# Substitutions in a minibinder for Protein LURP-one-related 7

The starting design is a helical minibinder of 68 residues that rests its first two helices, and the loop between them, against Protein LURP-one-related 7 from rosids. All structures and binding outcomes here come from a structure prediction model, not from experiment.

Target sequence: MASWAPVYPAVVPIPVDLFVSKKHPGLNGDLGFADSLGNIVFKVNFDKSSKSSFKRVLLDASGNPLITVFRDGKGSWQGFKGGDNREKDLIFRVKRTVKKLTRTELEVFLVGEISRESTPDFKVKGFPFQRSCTIYRSDSIVAQTSLMYKLHQIYARRSKYRLTIFPGSVDHSLIASLIVIFLYGQ

Starting design: SPMFEELIIILADLKDRLDDGTDSLEFIREKTKAAQNYVKNHPPKSPVEEKQVKKIKKMAKKLLKRLQ

In silico complex, binder last:
């Protein structure tokens, strides 16, 4: 991978909220990420060939593929630039480091990054069933889903939630693909 | 029990995931069985907890039936 910070969208000086739901108008039940004005920013195409689908494609609003995430036979995820899962397009690997009844932790390793051999580039931690997670780069939070005020309200609205991406983070499509893996790729 | 209540929430979410087809059947089966094992190893201590455990057992059994 030649660039750490893909262009989509450019660096923004304030946090960006995306609203994640399978009930956005015009998406026919597909998972979508909308901005605060209701405009679709990303949508997700799930492989419809079987109920145990191993592939998800993150698309822009126009339907152009941005990142494909693929789960291998061991349940580990890999991310690929574009719409296919060719080895030459591989941009990240994901390892699940904590698998508890209610809590999950992932370590994300970017392909081609100059980083310390033993340290992940990102960590994703949280509670997938409560639509709750935080994405870390080193010791800094780069994205997180909004905490619900009451637990039962979280589950009453579990089909819709807020993703906040903080300034100085990497490409938002990368963040969105990690959300797909953590919340919908278990 | 806070954990029994959380398991009911988890099982409801697993049903939604199964209906939506967004997660692997292996994952749904694994977590459903983990919920069953939890209630097997943690006996209820009150009539409220007994009701929660009965609900968890019913929800888990129904999910596993759909996965076979």
């Amino acid at each position: 991978m030649a660039s750490w910070a893909p262009v989509y969208p450019a660096v923004v000086p304030i946090p960006v909220d995306l609203f994640v739901s399978k009930k956005h108008p015009g998406l026919n039940g597909d998972l979508g990420f909308a901005d605060s004005l209701g405009n679709i920013v990303f949508k997700v195409n799930f492989d419809k060939s079987s109920k145990s689908s191993f592939k998800r494609v993150l698309l822009d609003a126009s339907g152009n593929p941005l990142i494909t995430v693929f789960r291998d036979g061991k349940g580990s995820w890999q991310g690929f630039k574009g719409g296919d899962n060719r080895e030459k397009d591989l941009i990240f690997r994901v390892k699940r480091t904590v698998k508890k009844l209610t809590r999950t932790e992932l370590e994300v390793f970017l392909v081609g990054e100059i980083s310390r051999e033993s340290t992940p580039d990102f960590k994703v931690k949280g509670f997938p069933f409560q639509r709750s997670c935080t994405i870390y780069r080193s010791d800094s939070i780069v994205a997180q889903t909004s905490l619900m005020y009451k637990l039962h309200q979280i589950y009453a609205r579990r089909s819709k939630y807020r993703l906040t991406i903080f300034p100085g983070s990497v490409d938002h499509s990368l963040i969105a693909s990690l959300i797909v893996i953590f919340l919908y790729g278990q | 029990s806070p954990m029994f209540e959380e398991l009911i929430i988890i099982l409801a979410d697993l049903k939604d995931r199964l209906d939506d087809g967004t997660d692997s059947l292996e994952f749904i089966r694994e977590k459903t069985k983990a919920a069953q094992n939890y209630v097997k190893n943690h006996p209820p201590k009150s009539p409220v907890e007994e009701k929660q455990v009965k609900k968890i057992k019913k929800m888990a059994k129904k999910l596993l039936k759909r996965l076979q």

The binder's Ile10, Asp13, Leu14, Phe27 and Lys31 gather around the target's Phe129, while its Leu7 and Tyr38 lie against target Leu101. Charged pairs accompany this packing: binder Asp13 forms salt bridges with target Arg131 and Arg158, and binder Asp20 with target Lys22. Each trial modifies the best design so far, the incumbent, and is compared with it.

## Trial 1: Asp16→Glu

Asp16→Glu leaves the score about level, so the incumbent stays. In the binder's first helix, Asp16 forms a salt bridge with target Arg158. The longer glutamate keeps the charge but only grazes target Arg131, and binder Asp13 also loses its bridge to Arg158. These bridges appear dispensable here.

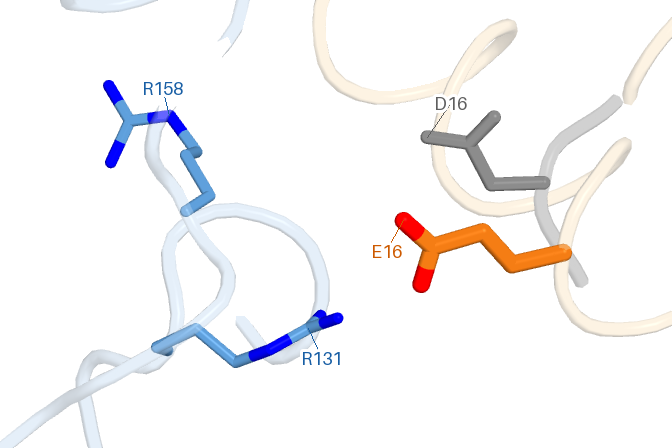
Asp16→Glu near target Arg131 and Arg158, with the old side chain gray, the new one orange and target residues blue. Only one of the repeated predictions is pictured each time, with dashes for its possible hydrogen bonds; the description keeps to bonds found in a majority of the models.

## Trial 2: Leu25→Ser

The calculation is largely indifferent to Leu25→Ser, which is not kept. This second-helix leucine only brushes target Lys51, and the small, polar serine makes no lasting contact, so there is probably little to lose.

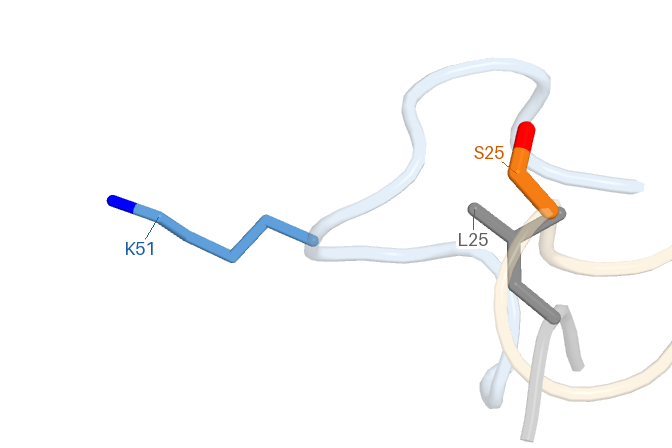
Leu25→Ser beside target Lys51.

## Trial 3: Asp13→Ala

With Asp13→Ala, the modelled interaction gets weaker. The first-helix aspartate lies against target Phe129 and pairs with target Arg131 and Arg158. The variant cannot be placed reliably, but removing a negative charge beside these arginines is a plausible cost.

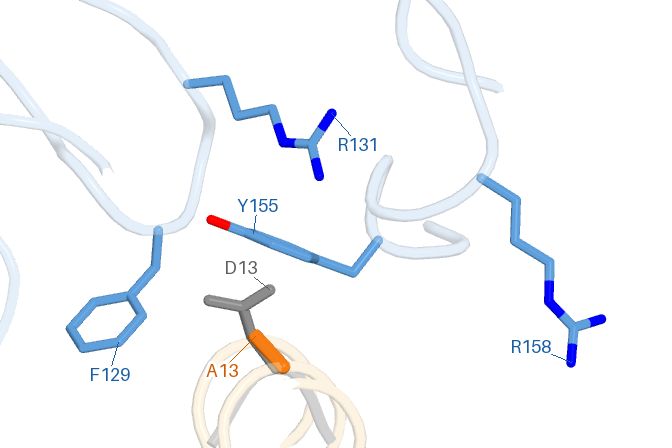
Asp13→Ala with target Phe129, Arg131, Tyr155 and Arg158.

## Trial 4: Ile10→Phe

Ile10→Phe is superior by the score and becomes the incumbent. From the first helix, isoleucine meets target Thr102 and Phe129; the larger ring keeps both and also reaches target Leu101. Fuller hydrophobic packing may explain the gain, although neighbors shift too. Binder Arg17 now leans on target Phe129, binder Glu6 moves its hydrogen bond from target Gln130 to Thr102, and binder Asp13 lets go of target Arg158.

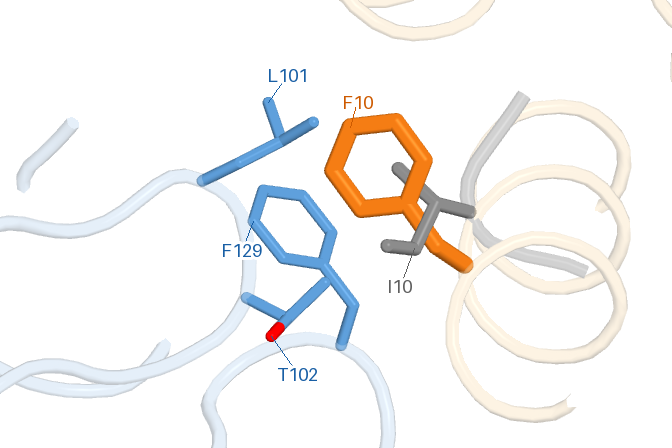
Ile10→Phe among target Leu101, Thr102 and Phe129.

## Trial 5: Phe27→Tyr

Phe27→Tyr is strongly disfavored by the calculation. The phenylalanine, in the second helix, sits against target Phe129 and Gln186. Tyrosine adds only a hydroxyl, which may be hard to accommodate there, though the variant yields no dependable structure to confirm this.

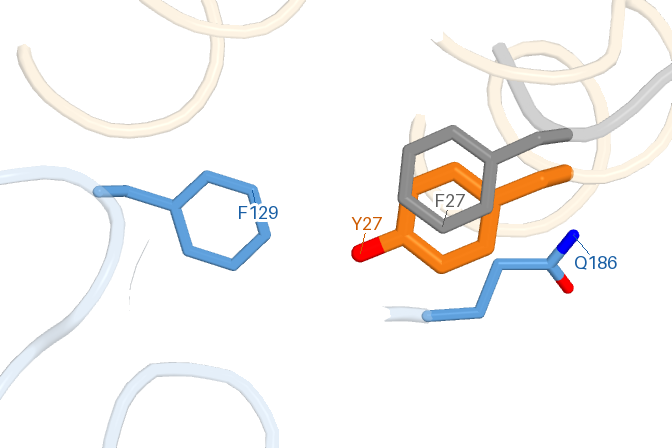
Phe27→Tyr beside target Phe129 and Gln186.

## Trial 6: Phe27→Val

Phe27→Val makes the modelled interaction much weaker, and the binder's placement becomes uncertain. Valine is hydrophobic but short, and probably cannot span target Phe129 and Gln186 as the ring does. Together with the tyrosine result, this suggests that both size and nonpolar character matter.

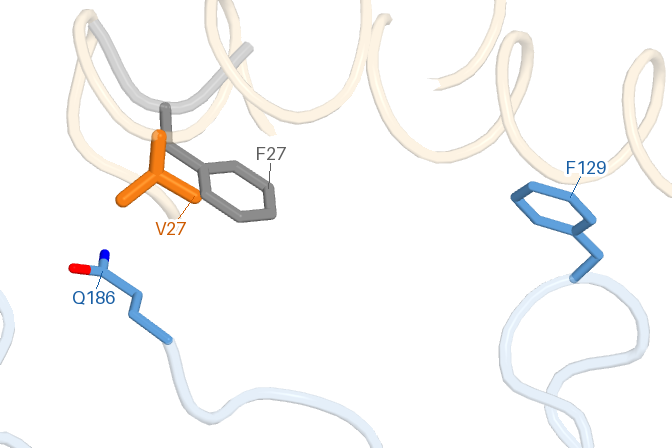
Phe27→Val beside target Phe129 and Gln186.

## Trial 7: Ile8→Tyr

By the score, Ile8→Tyr is far inferior. The first-helix isoleucine only skims target Ile154, and the variant has no trustworthy docked position. So marginal a contact does not explain so large a loss.

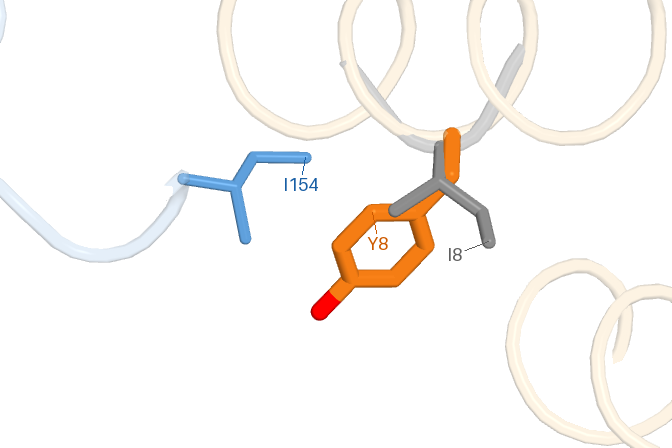
Ile8→Tyr near target Ile154, with the variant laid onto the earlier design's pose.

## Trial 8: Phe10→Tyr and Ala34→Leu

The calculation strongly disfavors Phe10→Tyr combined with Ala34→Leu. Binder Phe10 contacts target Leu101, Thr102 and Phe129, and Ala34, in the binder's second helix, meets the same Leu101. An added hydroxyl and a bulkier neighbor could crowd this patch, but the variant's geometry is uncertain and neither substitution can be blamed alone.

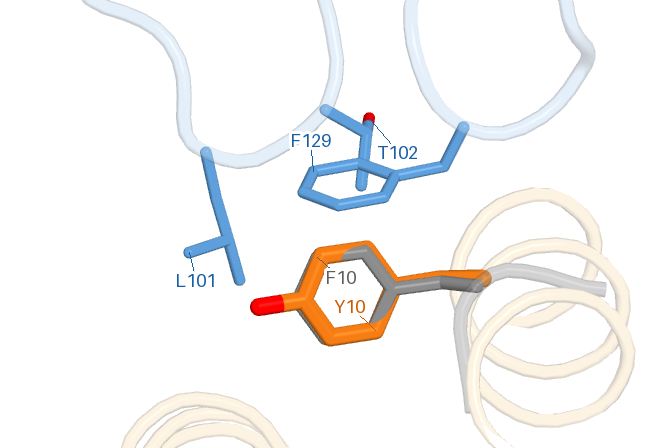
Phe10→Tyr among target Leu101, Thr102 and Phe129.

## Trial 9: Ile8→Val and Asp23→Ser

When Ile8→Val and Asp23→Ser come together, the modelled interaction gets much weaker. Valine gives up a faint contact with target Ile154, while binder position 23, in the loop, has no stable target partner before or after. Binder Thr22 loses a hydrogen bond to target Lys22, but these small changes hardly account for the drop.

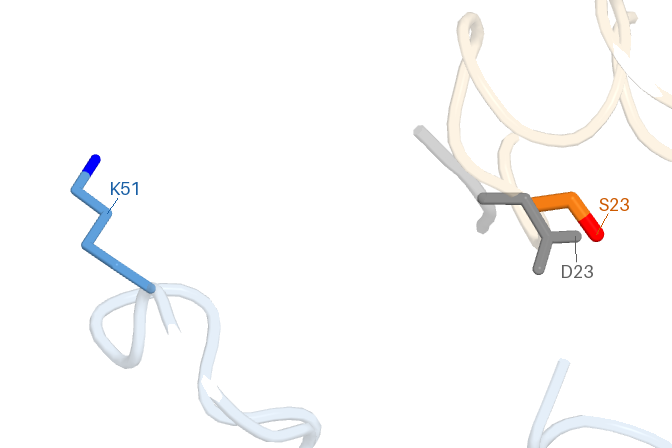
Asp23→Ser, shown with target Lys51.

## Trial 10: Phe10→Met and Asp16→Glu

Phe10→Met with Asp16→Glu is favored by the calculation, and both are carried forward. Flexible, nonpolar methionine retains target Leu101 and Phe129, though not Thr102. Where Asp16 only grazes target Arg157 and Arg158, glutamate lies against both and hydrogen-bonds to the backbone of target Arg158 and Ser159. Binder Lys31 also regains target Phe129 and the backbone of Leu101.

Glutamate's extra reach may help, but it makes little difference alone in Trial 1, so the credit stays with the pair.

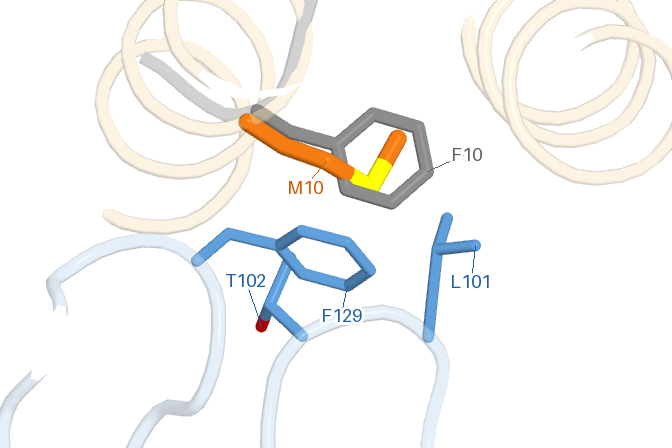
Phe10→Met among target Leu101, Thr102 and Phe129.

## Trial 11: Asp13→Met and Phe27→Tyr

The variant carrying Asp13→Met and Phe27→Tyr is far inferior by the score. Methionine still touches target Phe129 and Arg131 but cannot form the salt bridge. Tyrosine keeps target Gln186 and loses Phe129, as binder Arg17 also withdraws from that ring. Since Phe27→Tyr is very costly alone in Trial 5, methionine's share is unclear.

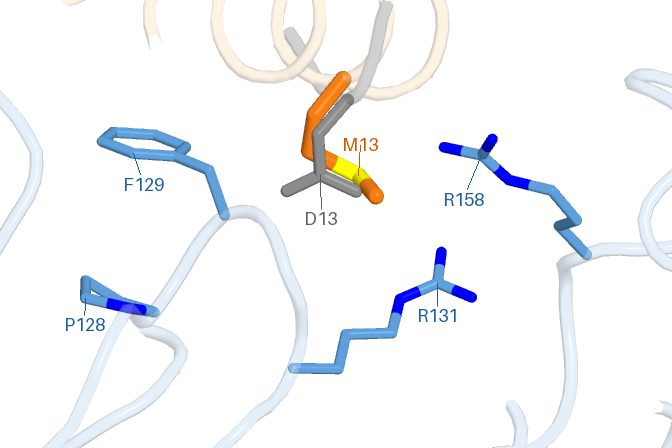
Asp13→Met with target Pro128, Phe129, Arg131 and Arg158.

## Trial 12: Glu16→Val and Lys31→Met

Glu16→Val plus Lys31→Met greatly weakens the modelled interaction. Valine loses glutamate's hydrogen bonds to the backbone of target Arg158 and Ser159. In the second helix, methionine rests on target Leu101 and Phe129 but lacks lysine's bond to the Leu101 backbone. Nonpolar side chains seem a poor exchange for these polar links, though the two effects are not separated.

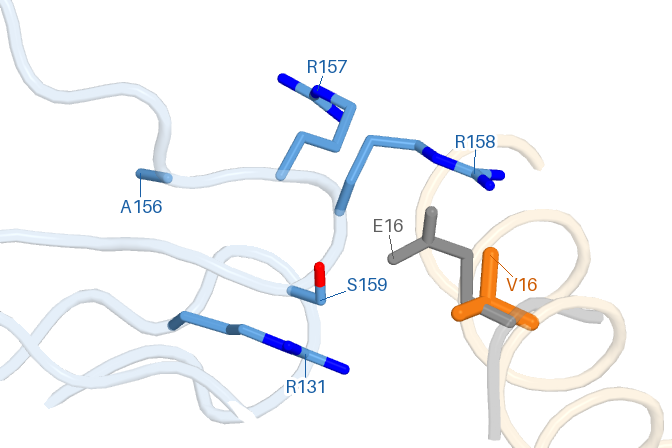
Glu16→Val near target Arg131 and the stretch from Ala156 to Ser159.

## Trial 13: Leu14→Phe

Leu14→Phe is disfavored by the calculation. Either side chain reaches target Phe129 from the first helix, but with the ring present, binder Met10 loses target Leu101, binder Glu16 stops packing against target Arg158, and binder Arg17 loses its bond to target Pro128. The extra bulk probably displaces its neighbors.

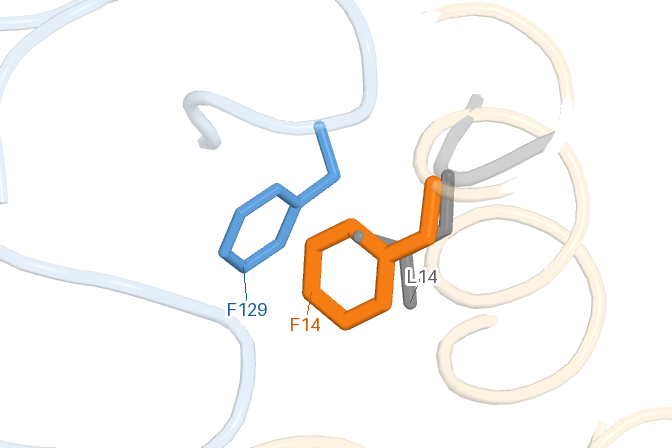
Leu14→Phe beside target Phe129.

## Trial 14: Arg17→Leu

After Arg17→Leu, the modelled interaction is much weaker, with no reliable placement. This first-helix arginine lies against target Phe129 and hydrogen-bonds to the backbone of target Pro128 and Leu183. Leucine's side chain cannot make those bonds, which apparently outweigh any repulsion between the arginine and nearby target Arg131.

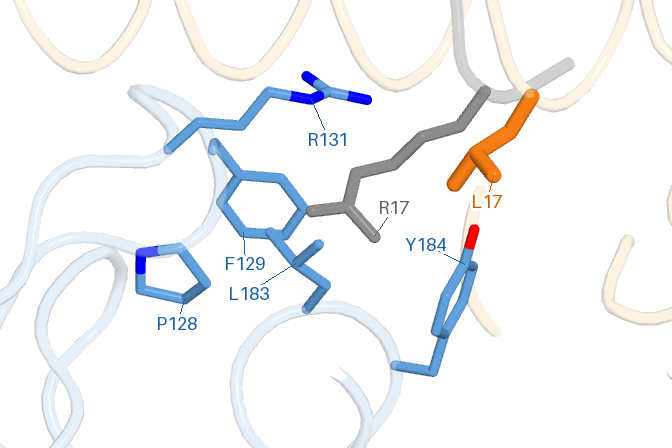
Arg17→Leu with target Pro128, Phe129, Arg131, Leu183 and Tyr184.

## Trial 15: Thr22→Asp

Thr22→Asp roughly ties with the incumbent and is not adopted. The loop threonine hydrogen-bonds to target Lys22 and touches target Phe46 and Tyr184. Aspartate instead forms a salt bridge with that lysine and bonds through its own backbone to target Arg56. The polar gains may offset the lost packing.

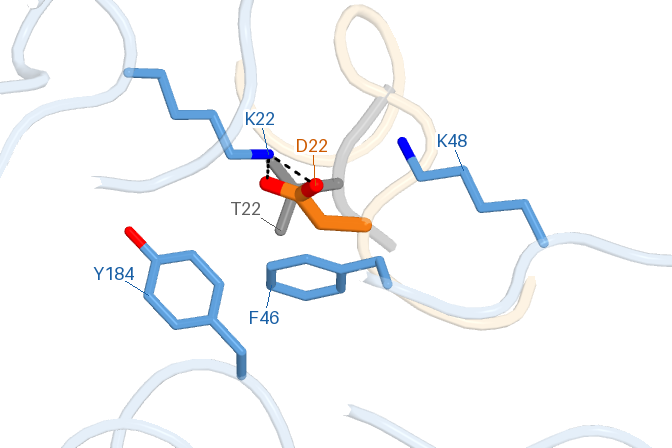
Thr22→Asp with target Lys22, Phe46, Lys48 and Tyr184.

## Trial 16: Ile8→Val

Ile8→Val leaves the score essentially unchanged, and the incumbent stands. Neither side chain holds a contact with the target in this background, consistent with a modest trim being tolerated.

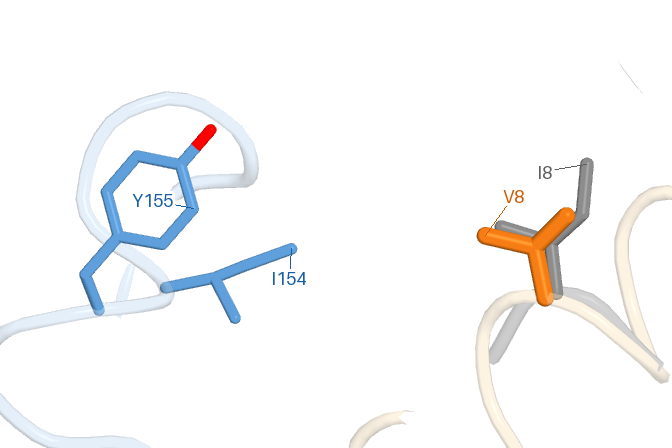
Ile8→Val, shown with target Ile154 and Tyr155.

## Trial 17: Asp23→Ser

With Asp23→Ser, the modelled interaction gets stronger, and the substitution is kept. Aspartate only brushes target Tyr184 and Gln186, and serine is similarly slight against target Arg56 and Gln186. The benefit may be indirect, through a resettled loop: binder Ser24 gains a backbone-to-backbone hydrogen bond with target Gln186, and binder Glu30 a salt bridge with target Lys74, although binder Thr22 loses its bond to target Lys22.

Neither substitution from Trial 9 is thus harmful alone on this incumbent. That earlier loss may reflect their combination or the different background.

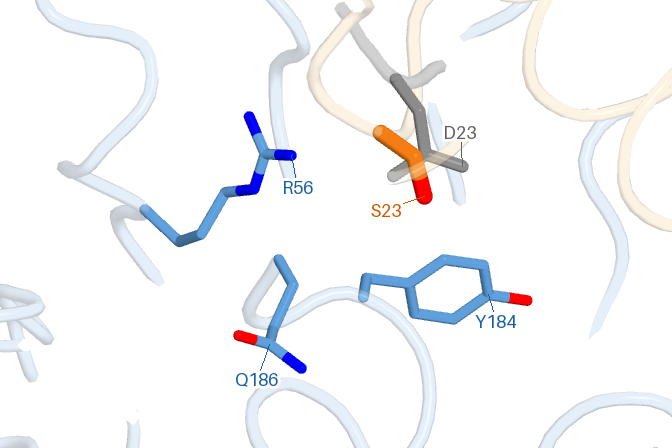
Asp23→Ser near target Arg56, Tyr184 and Gln186.

## What the predictions favor

The best design overall comes from Trial 17. It carries Ile10→Met, Asp16→Glu and Asp23→Ser, is far superior to the start by the score, and has a confidently predicted interface.

Final design: SPMFEELIIMLADLKERLDDGTSSLEFIREKTKAAQNYVKNHPPKSPVEEKQVKKIKKMAKKLLKRLQ

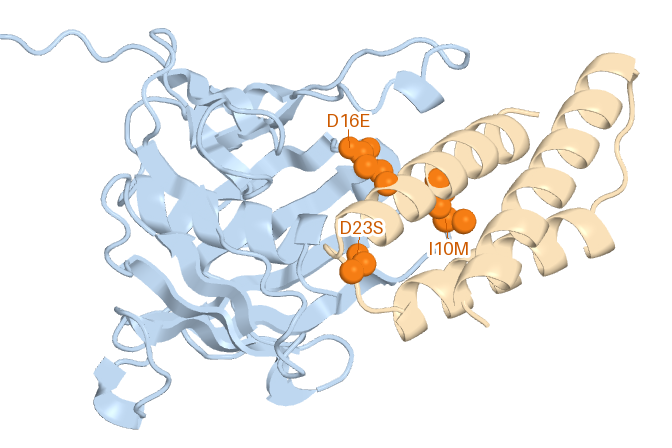
The final complex, with the target pale blue, the binder pale orange and side chains that differ from the start as orange spheres.

The predictions favor a fitted nonpolar surface around target Phe129 and Leu101. On the binder, that means phenylalanine at 27, leucine at 14, and a side chain at 10 that reaches both target residues: phenylalanine or, alongside Glu16, methionine.

Around this core, they favor binder Asp13 facing target Arg131, with binder Arg17 and Lys31 donating hydrogen bonds to the target backbone. An acidic residue suits binder position 16, which pairs with target Arg131 in the final design, and serine at 23 suits the loop near target Gln186.

The calculation disfavors tyrosine or valine at binder position 27, aromatic bulk at 8 or 14, and nonpolar replacements at 13 or 17, or at 16 and 31 together. Because a substitution can fare differently in different company, each combination needs its own prediction.